# Reviewing a nanobody against a halobacterial output domain

The surface this nanobody covers combines helical segments, neighbouring loops and beta strands, with both nonpolar and charged side chains. It belongs to a halobacterial output domain-containing protein from Natrarchaeobius, of which the sequence may be a single domain.

Target: MGPGESTTVTIVQEISDRDGVRPTDLEPPLYEVVDTEALDALFRSSGDDTDTATVRLEFTYRGYTVSVTGPQEVEIEPTRRSAESSSD

Starting nanobody: EVQLVESGGGLVQPGGSLRLSCAASGSTNGNSIRAWYRQAPGKGRELVAGILKLGSTAYADSVKGRFTISRDNAKNTLYLQMNSLRPEDTAVYYCAFLEREGGYLFGPAYWGQGTLVTVSS

Computed backbone of the complex, before any changes:
Amino acid sequence: MGPGESTTVTIVQEISDRDGVRPTDLEPPLYEVVDTEALDALFRSSGDDTDTATVRLEFTYRGYTVSVTGPQEVEIEPTRRSAESSSD
Amino acid sequence: EVQLVESGGGLVQPGGSLRLSCAASGSTNGNSIRAWYRQAPGKGRELVAGILKLGSTAYADSVKGRFTISRDNAKNTLYLQMNSLRPEDTAVYYCAFLEREGGYLFGPAYWGQGTLVTVSS
């Protein structure tokens, strides 16, 4: 299987695209923020029907809130206070 | 060897709060995930919340927004703050320190004895 099945790779690719930098230029590197091996192991799919699908991991990285619910099921949103009231 | 002792369980009304503690003694070097699991009567054990070595957290969807995992590294203690409790949260809650094996696998290496939480209307 190629690198595209790794949750870690998905996060790096998406954020590098959003920030307009190469994945290798992300600072800090993702592994300094989250244990990338544990993250990948937690959500690795091998065709099993057992279940991490009920678990959500969230963390902050480069000003984004990253939410993971499964292999390649990654939600990335800019971190903000929940105040649609004001960003001022 | 790591020894884990849970405390803080009890009987609480729906909507109430409890704070669970897990005191660890012994060497914990190398742990990847510290976690709370629970087991309701007649069901399998499920992951409730985990905190990774660098501080990232994971929650089961059924508890997201109501439960908060935290830790005190100086006291080697893991916490679970449980708010807005519901009868379906009734279970024995276990803390677990999970270690990698071979760099890629993880699973519970050490378990506590469990602490009972009963949410009864």

All structures and shifts in binding described here are computed, and none has been checked by experiment. Residues are numbered sequentially along each chain, without an antibody numbering scheme. Every change is made in the binder and compared with the running best, initially the starting design, which has no reliably modelled position on the target.

## 1. Ala58Gly

Predicted binding deteriorates after Ala58Gly. The change removes a methyl group from CDR2 and allows the backbone more freedom. Neither version docks convincingly, so contacts cannot explain the difference, and the starting design stays.

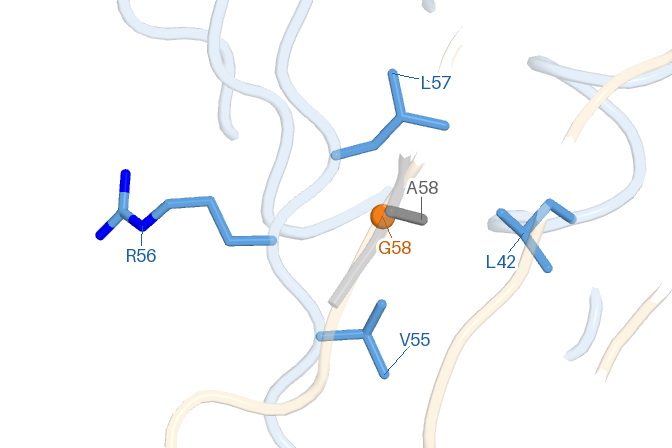
Ala58Gly with target Leu42, Val55, Arg56 and Leu57; in the close-ups the old side chain is gray, the new one orange and target residues blue. Here and below, any dashes link polar atoms that lie close in one sampled model; the text follows the consensus of the predictions, so the two can differ.

## 2. Ala58Phe

Ala58Phe is predicted to benefit binding. A well-defined complex now appears, with the ring against the target's helical Leu42 and strand residues Val55 and Leu57. A large nonpolar side chain probably bridges helix and strand where alanine falls short. This becomes the running best.

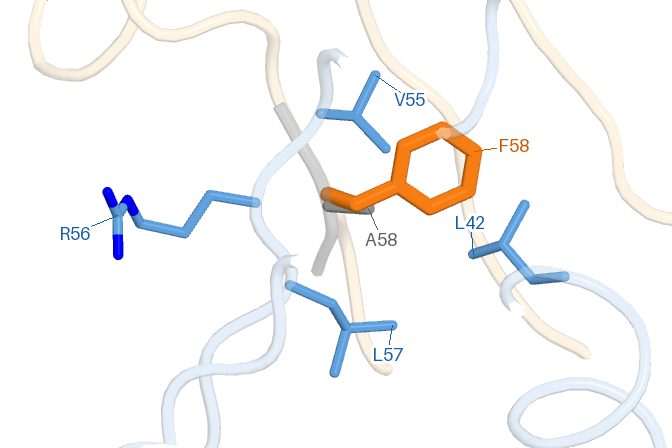
Ala58Phe with target Leu42, Val55, Arg56 and Leu57.

## 3. Ser56Pro

Ser56Pro, also in CDR2, is expected to make the binder superior to the running best. Serine only grazes target Val33, Val34 and Phe59, whereas proline sits firmly against Val34 and Phe59. Binder Leu54 gains contact with target Glu32 and Val33, although binder Asp61 loses its salt bridge to target Arg56. Proline's compact, nonpolar ring plausibly suits this greasy spot and steadies the loop. It is carried forward with Phe58.

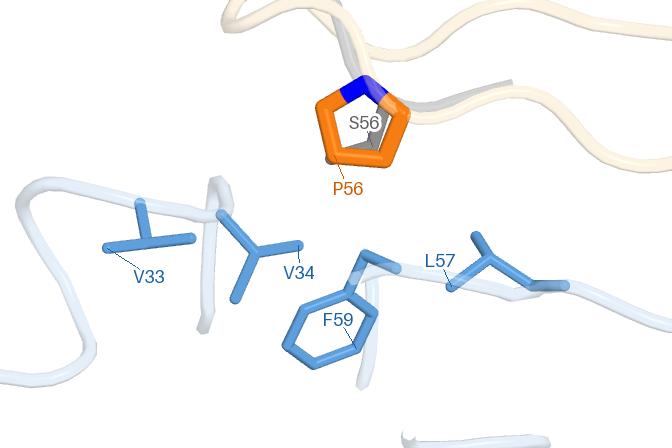
Ser56Pro with target Val33, Val34, Leu57 and Phe59.

## 4. Phe58Ile

Modelled binding falls sharply after Phe58Ile. The ring's contacts with target Leu42, Val55 and Leu57 give way to an uncertain placement of the whole binder. Isoleucine is also hydrophobic, which suggests that size and shape matter here too. Phe58 stays.

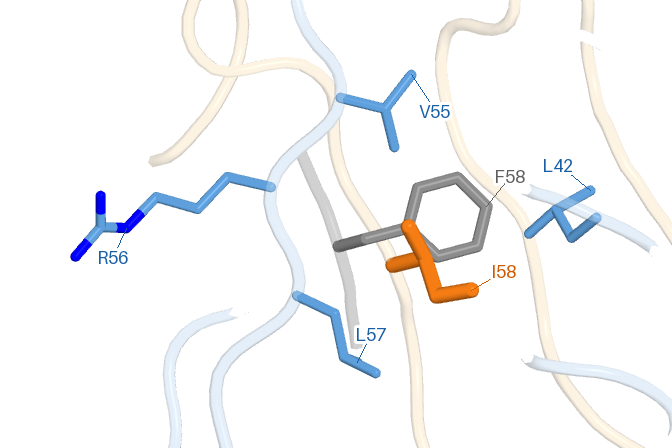
Phe58Ile with target Leu42, Val55, Arg56 and Leu57.

## 5. Phe58Val

Phe58Val is computed to be very harmful to binding. Valine still reaches target Leu42, Val55 and Leu57 and adds Arg56, while binder Asp61 and Arg100 form salt bridges to target Arg56 and Asp35. However, binder Leu52, Leu54 and Arg100 lose contact with target Leu39, Glu32 and Ala41, respectively. The smaller side chain seems to reseat the binder, at a cost the salt bridges do not repay. The change is dropped.

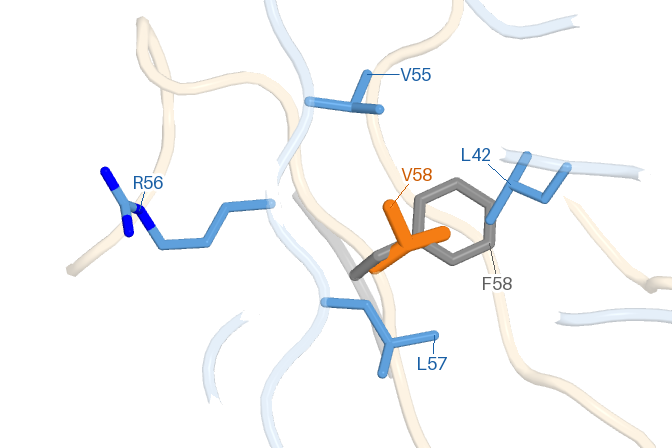
Phe58Val with target Leu42, Val55, Arg56 and Leu57.

## 6. Leu54Val

In predicted binding, Leu54Val leaves the binder inferior to the running best. Leucine in this CDR2 position covers target Glu32, Val33 and Val34. Valine keeps Val34 and shifts to Asp35, adding a hydrogen bond between the backbones, while binder Pro56 picks up target Leu57. Leucine's longer reach toward the target's helix is apparently worth more, and it stays.

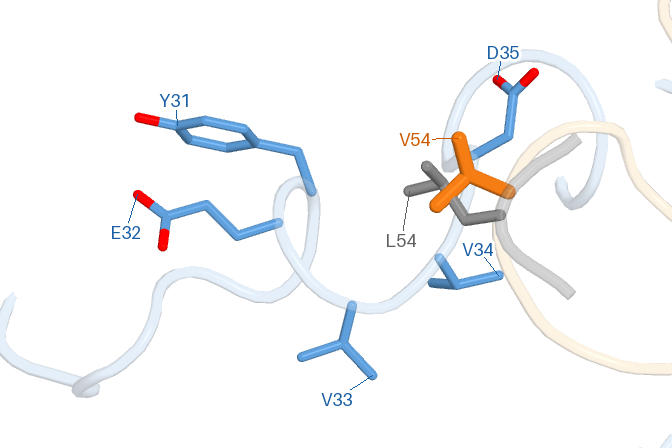
Leu54Val with target Tyr31, Glu32, Val33, Val34 and Asp35.

## 7. Pro56Phe

Computed binding worsens greatly after Pro56Phe. Proline rests against target Val34 and Phe59, but the variant has no dependable docking arrangement. Phenylalanine may be too bulky here, or the loop may miss proline's constraint. Pro56 is retained.

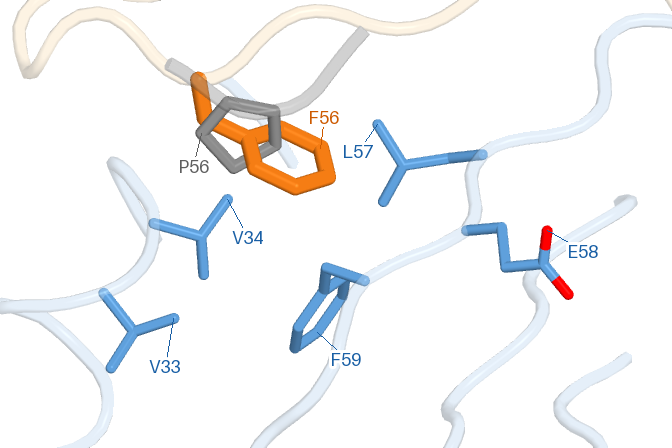
Pro56Phe with target Val33, Val34, Leu57, Glu58 and Phe59.

## 8. Leu52His

Leu52His is predicted to do severe harm to binding. This CDR2 leucine lies among target Ala38, Leu39 and Leu57, and with histidine the complex is no longer well defined. Those nonpolar side chains offer no hydrogen-bond partners, so burying a polar ring is probably costly. The change is discarded.

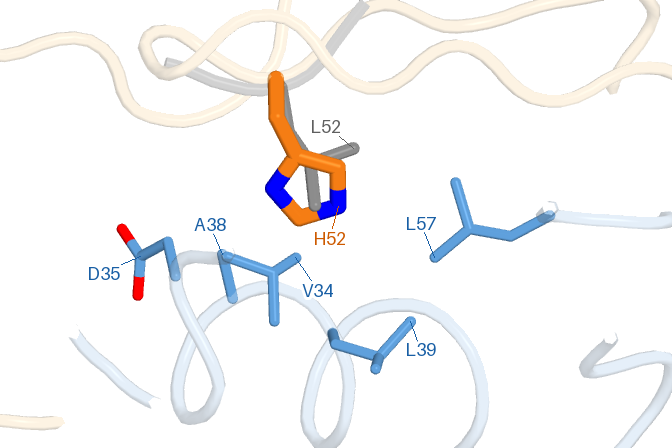
Leu52His with target Val34, Asp35, Ala38, Leu39 and Leu57.

## 9. Phe58Gln

Phe58Gln is expected to make a far weaker binder than the running best. The model cannot place the variant reliably. A flexible, polar amide is likely a poor substitute for the ring against target Leu42, Val55 and Leu57, so Phe58 remains.

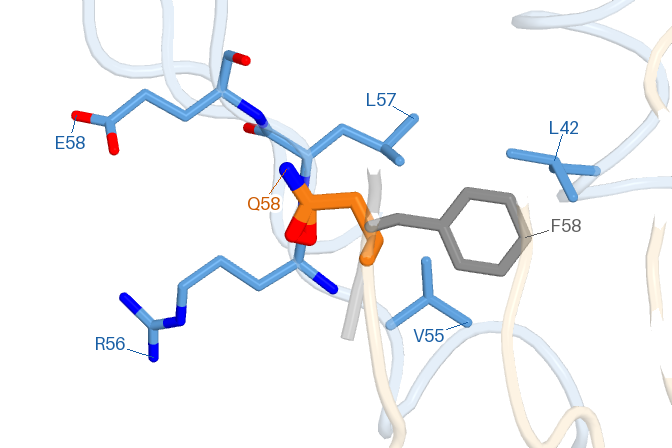
Phe58Gln with target Leu42, Val55, Arg56, Leu57 and Glu58.

## 10. Gly103Asp

Predicted binding remains comparable after Gly103Asp. This CDR3 residue hydrogen-bonds to target Arg44 through its backbone, which aspartate does equally well. The new negative charge forms no salt bridge with that arginine, and binder Asp61 loses a backbone hydrogen bond to target Thr54. The side chain appears to matter little, and the running best keeps glycine.

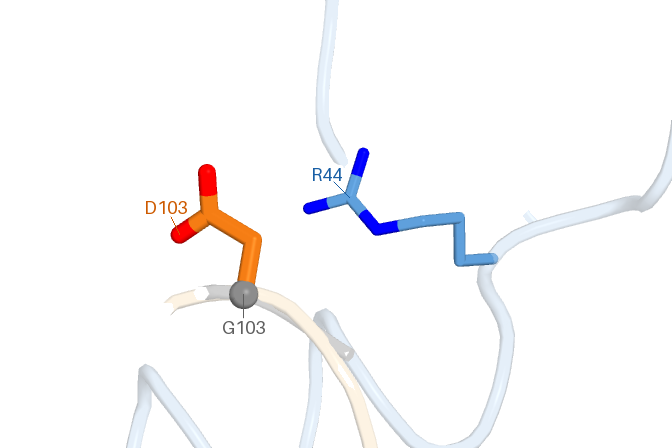
Gly103Asp with target Arg44.

## 11. Leu52Phe

For modelled binding, Leu52Phe is beneficial. Phenylalanine keeps leucine's contacts with target Ala38, Leu39 and Leu57 and extends to Val34 and Leu42, probably filling the hydrophobic patch more completely. Binder Arg100 trades contact with target Ala41 for contact and a salt bridge with Asp35, while the backbone hydrogen bond from binder Asp61 to target Thr54 is lost. Phe52 joins Pro56 and Phe58 in the running best.

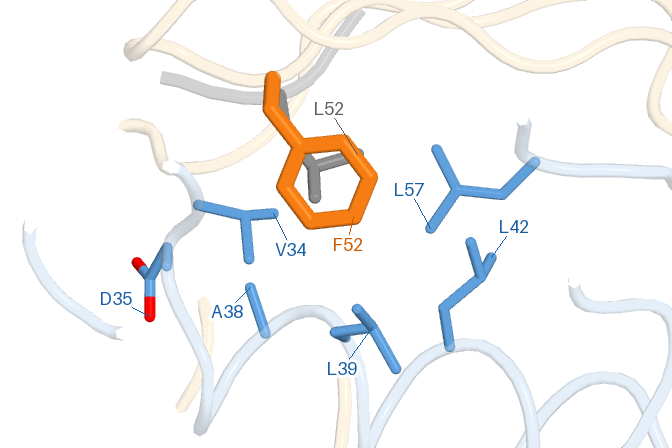
Leu52Phe with target Val34, Asp35, Ala38, Leu39, Leu42 and Leu57.

## 12. Phe52Tyr

By prediction, Phe52Tyr makes the binder far inferior to the running best. A single added hydroxyl leaves it without a credible docked position. That group would presumably be crowded or unpaired among target Val34, Ala38, Leu39, Leu42 and Leu57. Together with histidine, this suggests the site needs a wholly nonpolar side chain. Phe52 stays.

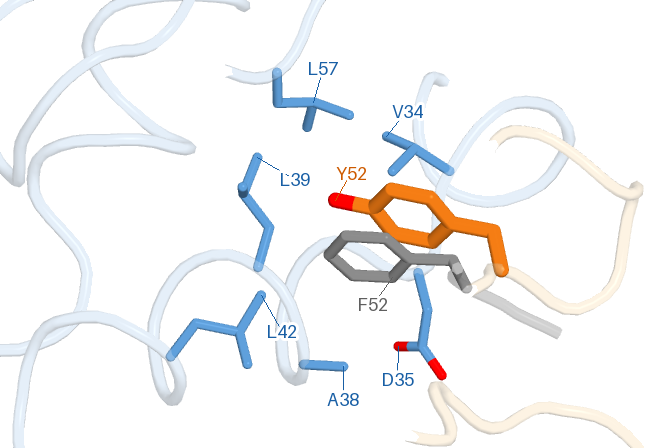
Phe52Tyr with target Val34, Asp35, Ala38, Leu39, Leu42 and Leu57.

## 13. Ile33Val

Computed binding declines after Ile33Val. The CDR1 isoleucine leans on target Ala38, which the shorter valine only skims. Binder Asp61 regains its backbone hydrogen bond to target Thr54, but this apparently does not offset the looser fit against the helix. Isoleucine is kept.

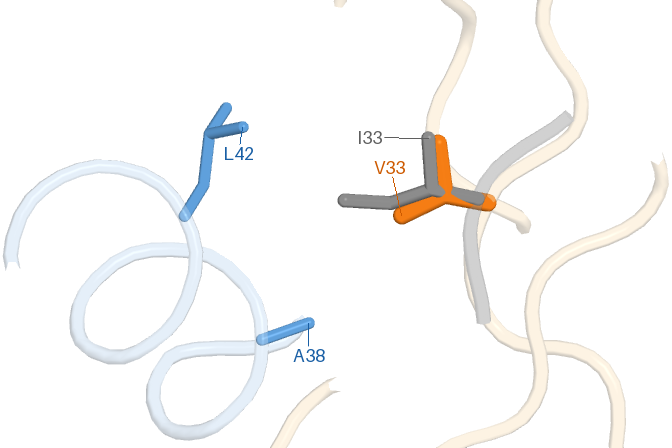
Ile33Val with target Ala38 and Leu42.

## 14. Ile33Pro

Ile33Pro is predicted to be highly damaging to binding. Where isoleucine meets target Ala38, proline yields no trustworthy complex. Like valine it has less reach, and it also removes a backbone hydrogen-bond donor, possibly distorting the end of CDR1. It is not adopted.

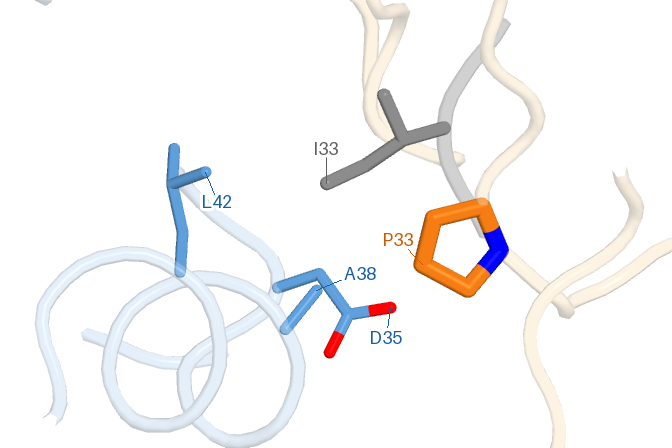
Ile33Pro with target Asp35, Ala38 and Leu42.

## 15. Leu54Tyr

Leu54Tyr is expected to bind much more weakly than the running best. Leucine nestles against target Val33 and Val34, whereas tyrosine only brushes these and Asp35. Binder Arg100 lets go of target Ala38 and Asp35, salt bridge included, and turns to Ala41. Binder Pro56 gains target Leu57, and binder Asp61 a backbone hydrogen bond to target Thr54. The bulky ring seems to fit poorly and shift the interface, so Leu54 stays.

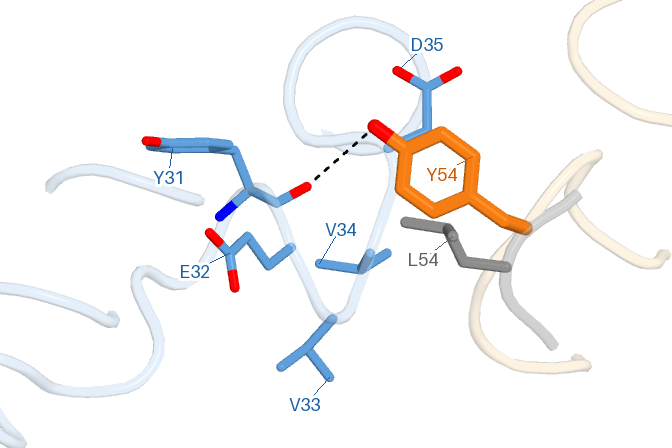
Leu54Tyr with target Tyr31, Glu32, Val33, Val34 and Asp35.

## 16. Tyr104Asn

Modelled binding weakens after Tyr104Asn. The CDR3 tyrosine lies against target Arg44, while asparagine makes only glancing contact with Arg44 and Ala41. Binder Ile33 and Arg100 also lose their close fit to target Ala38 and Asp35, respectively. An aromatic face probably supports arginine better than a small amide does. Tyrosine is retained.

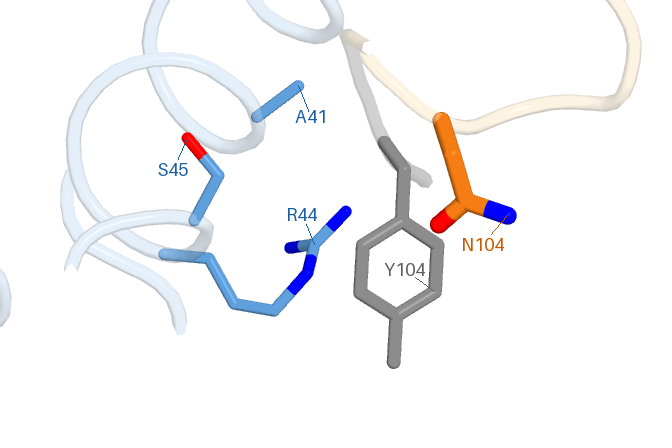
Tyr104Asn with target Ala41, Arg44 and Ser45.

## 17. Tyr104Thr

Tyr104Thr is computed to harm binding. Threonine gives up the contact with target Arg44 and finds no lasting replacement, and binder Arg100 again fits less closely against target Asp35. As with asparagine, a short polar side chain seems unable to replace the ring. Tyr104 stays.

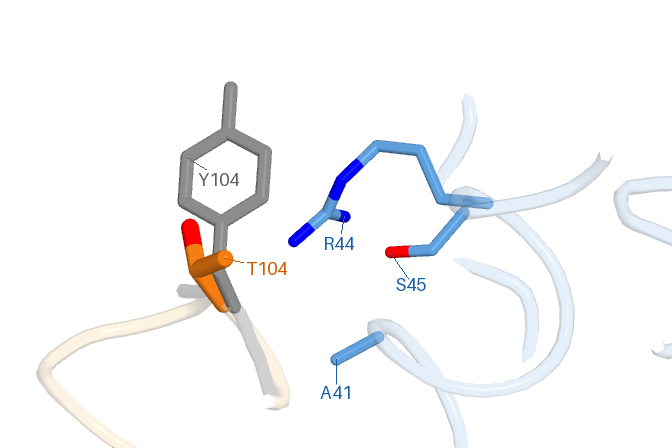
Tyr104Thr with target Ala41, Arg44 and Ser45.

## The best design and what the target wants

The best design overall is Leu52Phe + Ser56Pro + Ala58Phe. It is predicted to bind far better than the starting nanobody, with a confidently modelled interface.

Final nanobody: EVQLVESGGGLVQPGGSLRLSCAASGSTNGNSIRAWYRQAPGKGRELVAGIFKLGPTFYADSVKGRFTISRDNAKNTLYLQMNSLRPEDTAVYYCAFLEREGGYLFGPAYWGQGTLVTVSS

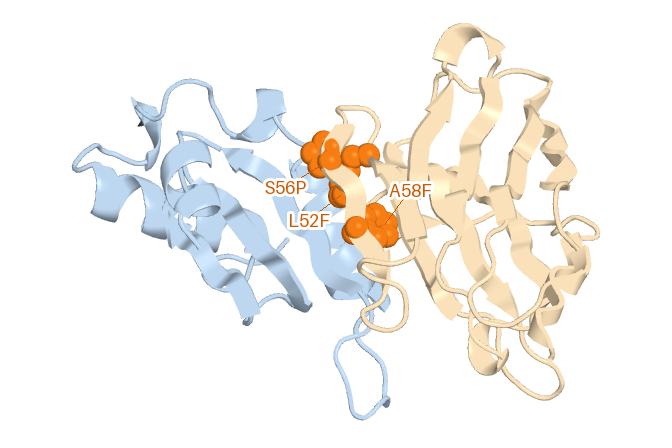
The whole final complex, with the target pale blue, the binder pale orange and the side chains that differ from the start as orange spheres.

The predictions favor a closely fitted, nonpolar CDR2 over the target's helix and strands. Binder positions 52 and 58 prefer phenylalanine, and both meet target Leu42 and Leu57. Position 56 prefers compact proline against target Val34 and Phe59, and position 54 prefers leucine against target Val33 and Val34. Beyond CDR2, isoleucine at 33 reaches target Ala38, and tyrosine at 104 supports target Arg44. Position 103 interacts through its backbone and tolerates aspartate.

Other modelled contacts are untested by substitution. Binder Arg100 forms salt bridges with target Asp35 and Glu37, binder Leu105 covers target Ala41 and Leu42, and framework Leu47 meets target Val55. Target Arg56 has a backbone hydrogen bond with binder Tyr59 and a salt bridge with binder Asp61, but also lies against the like-charged binder Lys64.

The predictions argue against polar groups at binder positions 52 and 58, smaller side chains at 33, 54, 58 and 104, and bulky aromatic rings at 54 and 56. They favor preserving the nonpolar fit over trading it for an extra salt bridge or hydrogen bond.